Fitting a minibinder to a cytochrome P460 domain

This site posed a mixed chemical problem. On the target, a cytochrome P460 domain-containing protein from Myxococcota, nonpolar side chains lay among acids, histidines and other polar groups, so a binder had to cover greasy surface without burying polar atoms unpaired. All structures were computed, and the effect of each mutation was inferred from them, not measured.

Target sequence: MLAALAGMACSLAACSDDSNAEDEAGEASDGSETEDAGDEGVDAEAVVSEALGYATFVQVNASSEASQHGLADTVNIWVPQAHEAAFRAIDPADAETPVEPFPAGTLIVKEHLDAEAAPVGMTIMFKGPEGYDPEHGDWWWGNANIDGTIADQGAVDYCIACHTPRAHADWLFGLAPEDQS

Starting binder, 71 residues: QFINLKDFDGKDPKDFRLFFKQFGFYFSLLRKYGKQIDDDDFDKDKYEKAKKEFEEHQKVFLKNGLGKNNI

A model of the two together, with the target as the first chain:
Amino acid sequence: MLAALAGMACSLAACSDDSNAEDEAGEASDGSETEDAGDEGVDAEAVVSEALGYATFVQVNASSEASQHGLADTVNIWVPQAHEAAFRAIDPADAETPVEPFPAGTLIVKEHLDAEAAPVGMTIMFKGPEGYDPEHGDWWWGNANIDGTIADQGAVDYCIACHTPRAHADWLFGLAPEDQS
Amino acid sequence: QFINLKDFDGKDPKDFRLFFKQFGFYFSLLRKYGKQIDDDDFDKDKYEKAKKEFEEHQKVFLKNGLGKNNI
């Protein structure tokens, strides 16, 4: 029965020295996806389809460099022209000054490159409608392959966790002036 | 799969992928147990462990994880 294969996820989550994490890991994944009731205000396939057109956006980084998460050898950051100035103004060194939130529909794409500088994937931030995820800036998060296949979407725990230090800056790190194009 | 934070230096992309999954996992536990604080069956030890692990991962990330091209 294919149901027996579902138990494999519990086993994989239990590789830690924390036995409670095994059960919680399964629930955390479900919890992230079941919180999609707020995610029902965001059409993930439509967002990814729009994000795949990122080459028409403004590339705001000076050169292909590593990102904070190391999920790719190098990345480029693409921001729609309408939001370019606001994004460029975000100061990664400012730990506390509030940034005015980006409006609903804002789409920001981090293009992932392989060792030959070929595009292989994207991590995506999309501003959902007001109230989509009010505790986390109403951001929808995506991790997709360059062919549009979605690996993770919505209120993605690992995306939000890493961005928590930037909650004051609309959850965005931004680029230092010397790293901008 | 889980990594030992003492061994994490941010140089290997495979270690970063495991780190972020682990960081997100403890964040999810912290949210789950945080919703239960007022319940009669609240497990304070699990909550405090999740909180400690989340905070340690955040410290490690801030120390080792910032690249140049961030969103």

The binder laid two helices against target residues 157 to 165 and the target loop around H69, while its tail reached the target's strands. Each mutant was compared with the baseline, the best design up to that point. Residues below belong to the binder unless assigned to the target.

Engineered into the baseline, F23→Y and Y33→E greatly loosened predicted binding. F23, in the first helix, had rested on target A161 and C162, while Y33 had no stable partner. The mutant could not be placed reliably. A hydroxyl may have been costly to bury on that nonpolar patch, though the new charge could also have contributed.

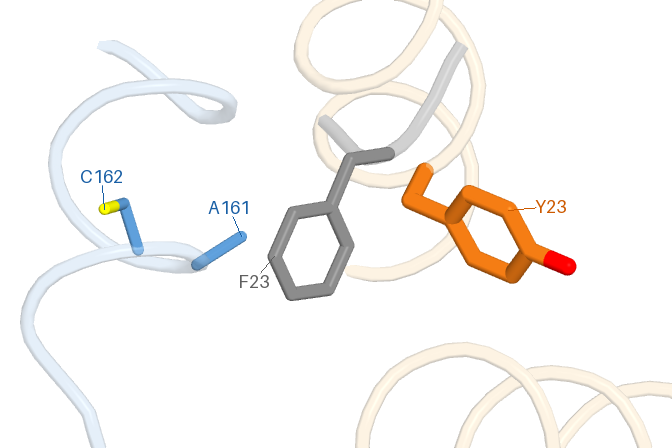
F23→Y beside target A161 and C162, with the old side chain gray, the new one orange and target residues blue. The close-ups each come from a single predicted structure, whose polar contacts are dashed; the description keeps to bonds found in a majority of the models.

After F16→L and F27→Y, the predicted affinity was much higher, and this mutant became the baseline. Y27, in the first helix, kept the ring's packing against target D157, I160 and A161, reached target T164 and formed a hydrogen bond to target H136. L16 gave up target H69 and G70, and the binder shifted, letting N70 hydrogen-bond to target K110. A hydroxyl with a partner plausibly helped, but neither mutation was tested alone.

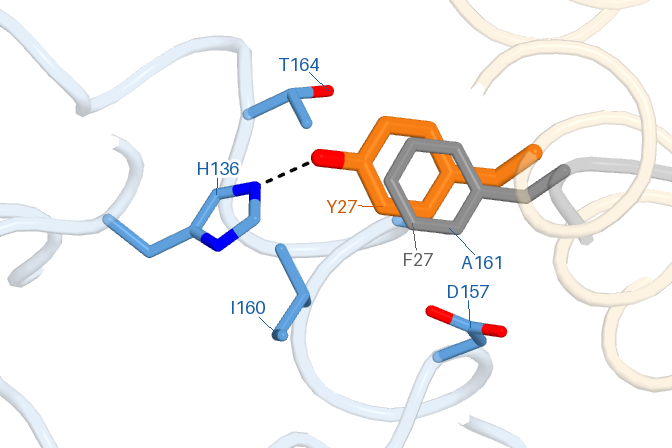
F27→Y among target H136, D157, I160, A161 and T164.

The modelled interaction of the S28→D, K68→E mutant lost much of the baseline's strength. S28 had lain against target D157, and K68 in the tail had grazed target Q68 and D179. No dependable complex emerged. Both mutations put an acid near an acid, which suggested repulsion.

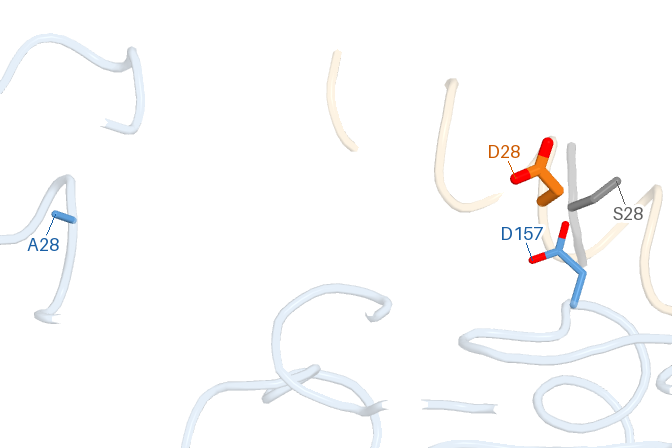
S28→D with target A28 and D157.

Here K32→P and L66→Y lowered predicted binding. Position 32 had no lasting contact before or after, and loop position 66 only brushed target Q68 either way. The binder shifted, and R31 left target H136. Proline, which lacks a backbone amide hydrogen, may have distorted the first helix.

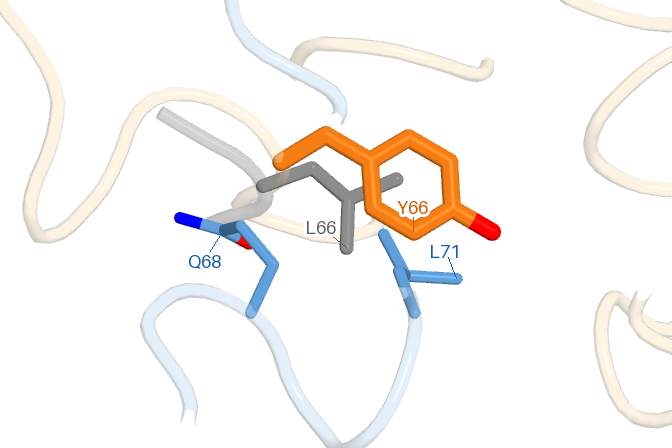
L66→Y near target Q68 and L71.

F20→N and I71→G, within the binding region, strongly disfavored computed binding. F20 had covered target Q68, H69 and C162. The terminal I71 had nestled among target F87, I108, K110, M125 and L172, its backbone hydrogen-bonded to target F173 and G174. The mutant had no convincing placement, probably because hydrophobic surface was removed at both places.

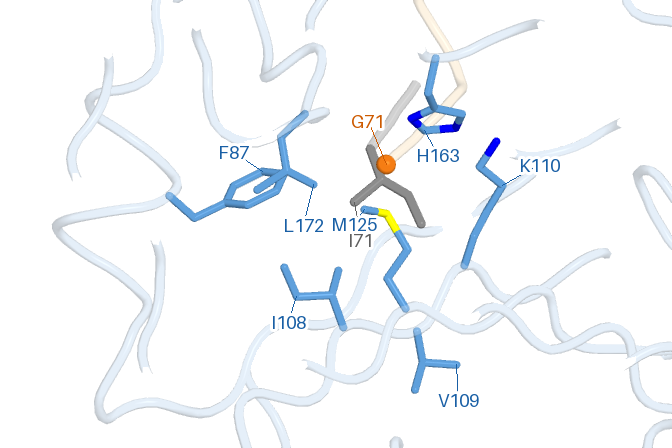
I71→G amid target F87, I108, K110, M125 and L172.

Built into the baseline, Y27→L and R31→I sharply loosened modelled binding. Y27 had hydrogen-bonded to target H136, while R31, one helical turn away, had leaned on that histidine and formed a salt bridge with target D157. Aliphatic side chains could supply neither polar interaction, which may be why the binder's position became uncertain.

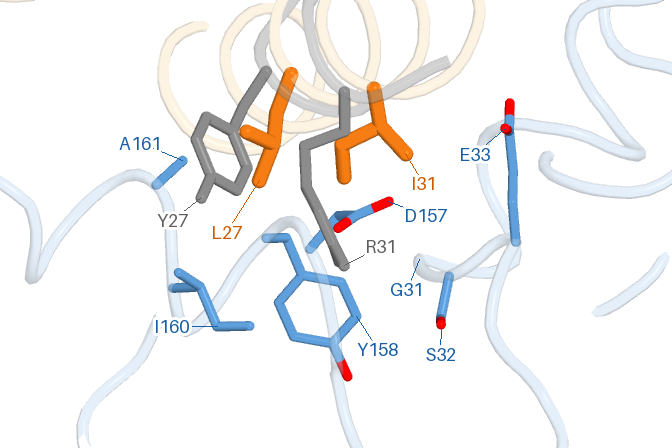
Y27→L and R31→I laid onto the earlier design's pose, near target D157, Y158, I160 and A161.

After Q58→L and L62→W, the expected affinity was far lower. Both second-helix positions still touched target P165, and W62 added target F173, but the hydrogen bond from Q58 to target T164 vanished. The binder shifted, and I71 lost its backbone bond to target G174. The extra nonpolar bulk apparently did not repay those losses.

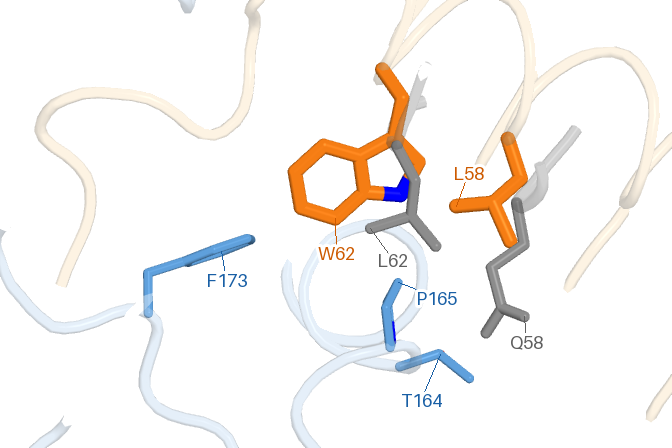
Q58→L and L62→W beside target T164, P165 and F173.

The predicted interaction of the Y27→A, R31→I mutant was far weaker than the baseline's. Alanine removed the ring that had spanned target I160, A161 and T164, isoleucine removed the charge facing target D157, and no clear binding mode remained. Since R31→I had also accompanied leucine at 27, the two positions' effects could not be separated.

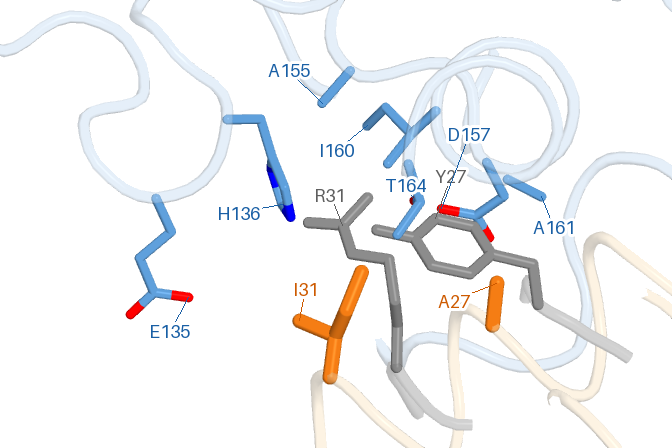
Y27→A and R31→I with target E135, H136, D157, I160, A161 and T164.

Here L16→K and Y27→F lowered computed binding. K16 packed against target Q68, which leucine had only skimmed, and gained a hydrogen bond to the backbone of target S67. F27 held on to target D157, I160 and A161 but lost target T164 and the bond to target H136. This supported a role for the tyrosine hydroxyl without isolating it.

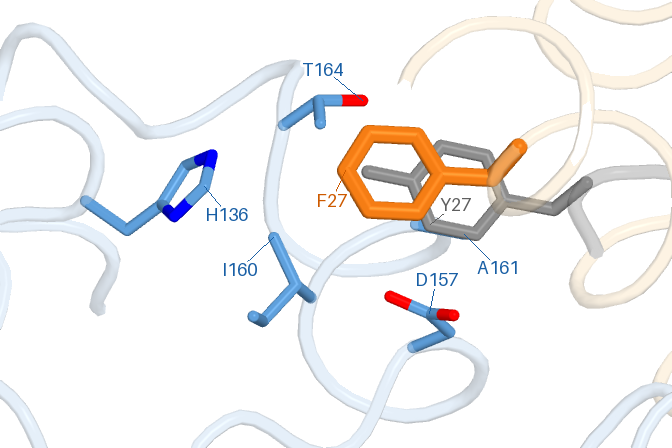
Y27→F among target H136, D157, I160, A161 and T164.

Within the binding region, Y27→Q and I71→A heavily disfavored predicted binding, and the complex could not be modelled with confidence. Glutamine could in principle hydrogen-bond to target H136, but offered no flat ring for target I160 and A161. Alanine was probably too short to replace isoleucine against target I108 and M125.

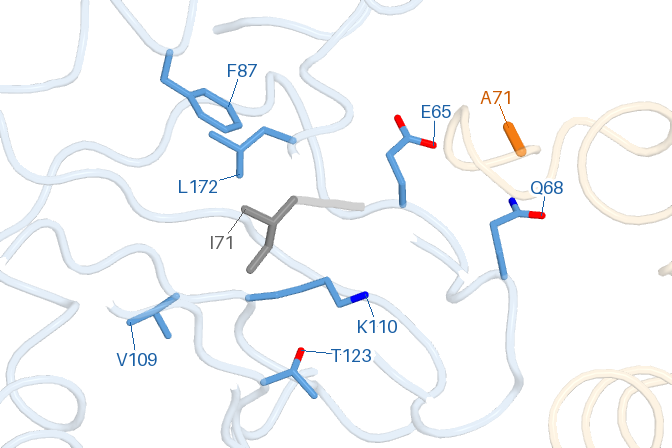
I71→A laid onto the earlier design's pose, near target F87, V109, K110, T123 and L172.

Introduced into the baseline, R31→N and L66→I greatly loosened predicted binding. The short, neutral N31 lost the salt bridge to target D157 and scarcely reached target H136, while I66 grazed target Q68 as leucine had. The missing charge pair seemed the likelier cause, although the binder also moved and I71 lost its bond to target G174.

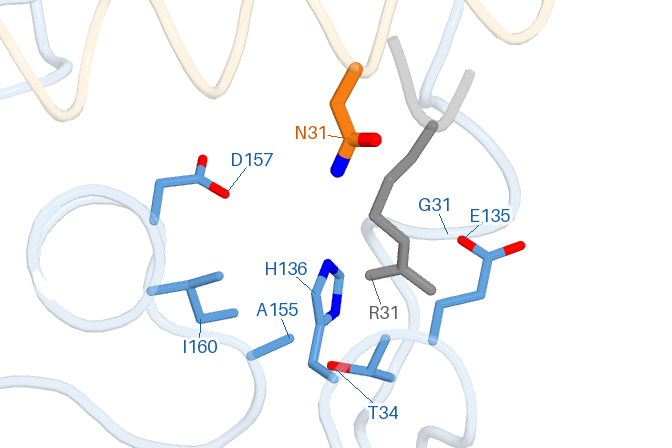
R31→N near target E135, H136, D157 and I160.

After F61→L and L66→A, the modelled affinity was much lower. F61, in the second helix, had bridged target C162, P165 and F173, whereas leucine reached only the cysteine. Position 66 stayed marginal. Being nonpolar thus seemed insufficient at 61, where a broad ring could span separate parts of the target.

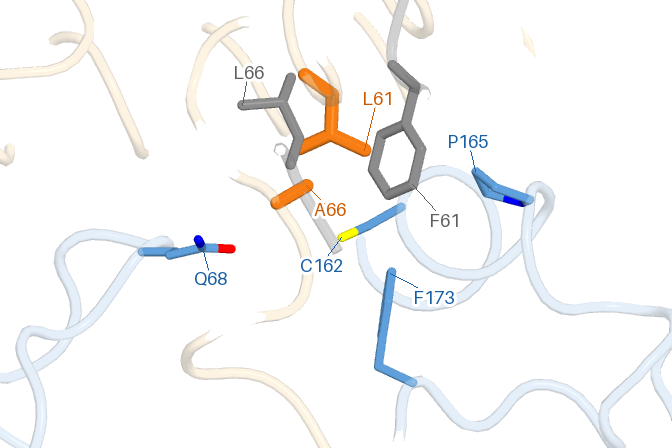
F61→L and L66→A with target Q68, C162, P165 and F173.

The computed interaction of the Y27→M, G67→D mutant fell far below the baseline's in strength, and its placement was unreliable. Methionine lacked the ring that had covered target I160 and A161 and the hydroxyl that had met target H136. G67 had only brushed target F173, but replacing a glycine may also have restricted the loop's turn.

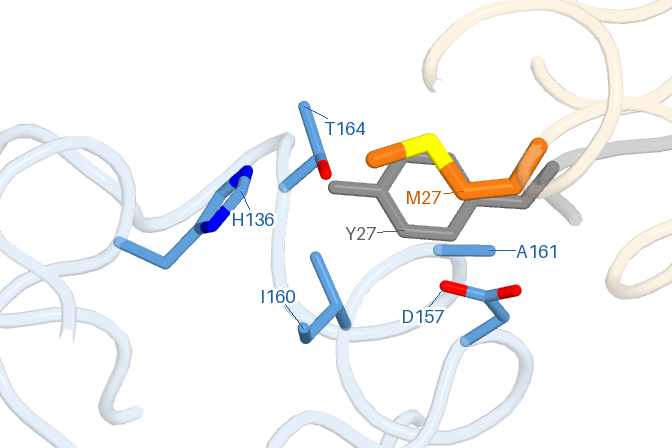
Y27→M among target H136, D157, I160, A161 and T164.

Here K35→M and F61→G lowered predicted binding steeply. K35 had made no persistent contact, whereas glycine at 61 deleted the ring lying on target C162, P165 and F173. No trustworthy arrangement was found. Lost packing was the simpler explanation, perhaps compounded by glycine's tendency to destabilize helices.

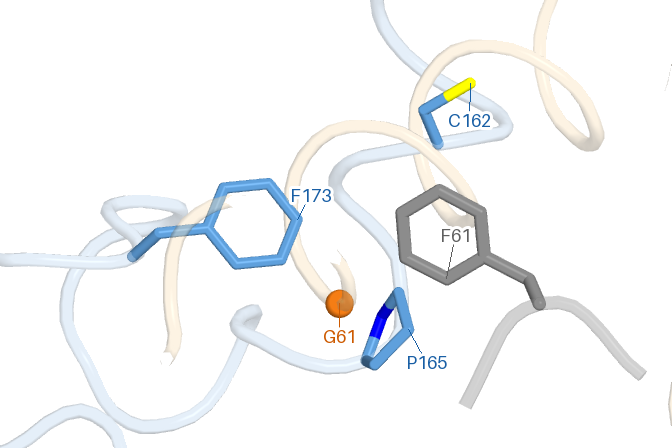
F61→G laid onto the earlier design's pose, beside target C162, P165 and F173.

K32→R and I71→R strongly disfavored modelled binding. Position 32 kept its charge and still had no regular partner. R71 abandoned the pocket around target I108 and M125, lost the backbone bonds to target F173 and G174, and lay on target L175. A largely nonpolar pocket bordered by target K110 presumably suited a positive charge poorly.

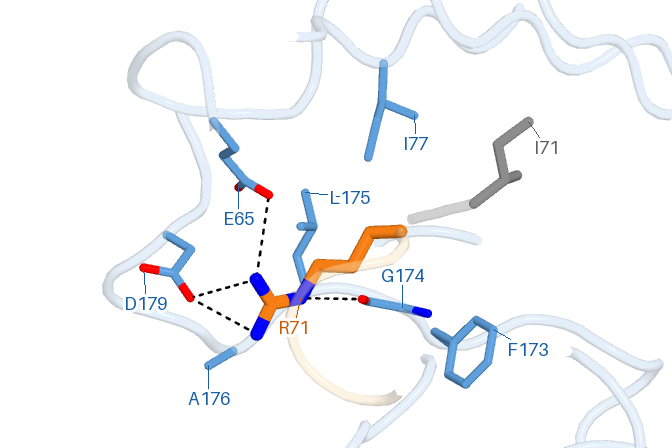
I71→R near target I77, F173, G174 and L175.

Engineered into the baseline, P13→K and F20→I tightened predicted binding, and both were carried forward. Proline had made no lasting contact, but K13, early in the first helix, touched target G70 and formed a salt bridge with target D73. I20 kept target H69 and C162 and traded target Q68 for Y158, while L16 settled onto target Q68 and G70. The charge pair, the repacking or both could have supplied the gain.

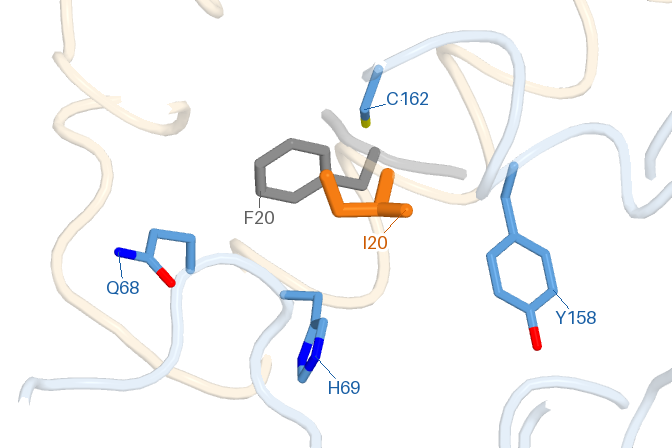
F20→I among target Q68, H69, Y158 and C162.

After Q1→L and F23→I, the expected affinity was lower. The previously unengaged position 1 picked up target C15. I23 kept target A161 but lost target C162, as did the neighboring I20. The branched side chain probably covered this patch less well than the ring.

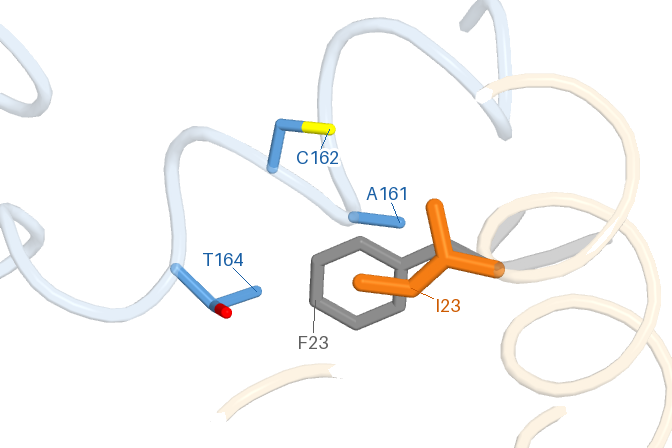
F23→I beside target A161, C162 and T164.

The predicted interaction of the F25→Y, K49→E mutant kept about the strength of the baseline, which was retained. F25 had skimmed target G7 and G31, and K49 in the second helix had touched target M1. Neither replacement held a steady contact, suggesting that these outlying encounters contributed little.

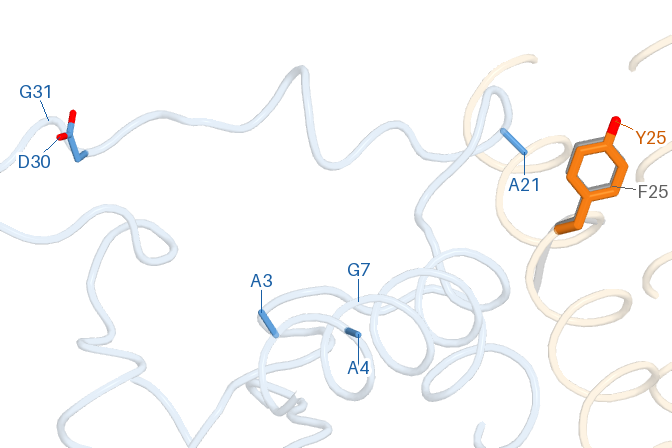
F25→Y with target G7, A21, D30 and G31.

The best design overall carried P13→K, F16→L, F20→I and F27→Y. Its interface was modelled with confidence, and its predicted binding was far better than the starting binder's.

Final sequence: QFINLKDFDGKDKKDLRLFIKQFGFYYSLLRKYGKQIDDDDFDKDKYEKAKKEFEEHQKVFLKNGLGKNNI

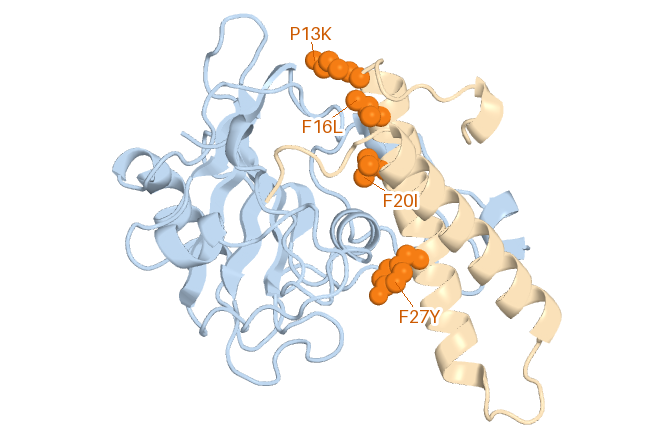
The whole final complex, with the target pale blue, the binder pale orange and side chains that differ from the start as orange spheres.

Because mutations came in pairs, preferences at single positions remained inferences. The predictions favored a nonpolar core around target C162, with phenylalanine at 23 and 61 and a hydrophobe such as isoleucine at 20, and a second anchor in I71 near target I108 and M125. Around these they favored polar groups with specific partners: Y27 for target H136, R31 for target D157, Q58 for target T164 and K13 for target D73, with leucine at 16 beside the target loop. They disfavored designs with acids facing target acids, nonaromatic residues at 27, a neutral residue at 31, smaller side chains at 61 or 71, polar or charged groups in the nonpolar anchors, or proline at 32 within the first helix.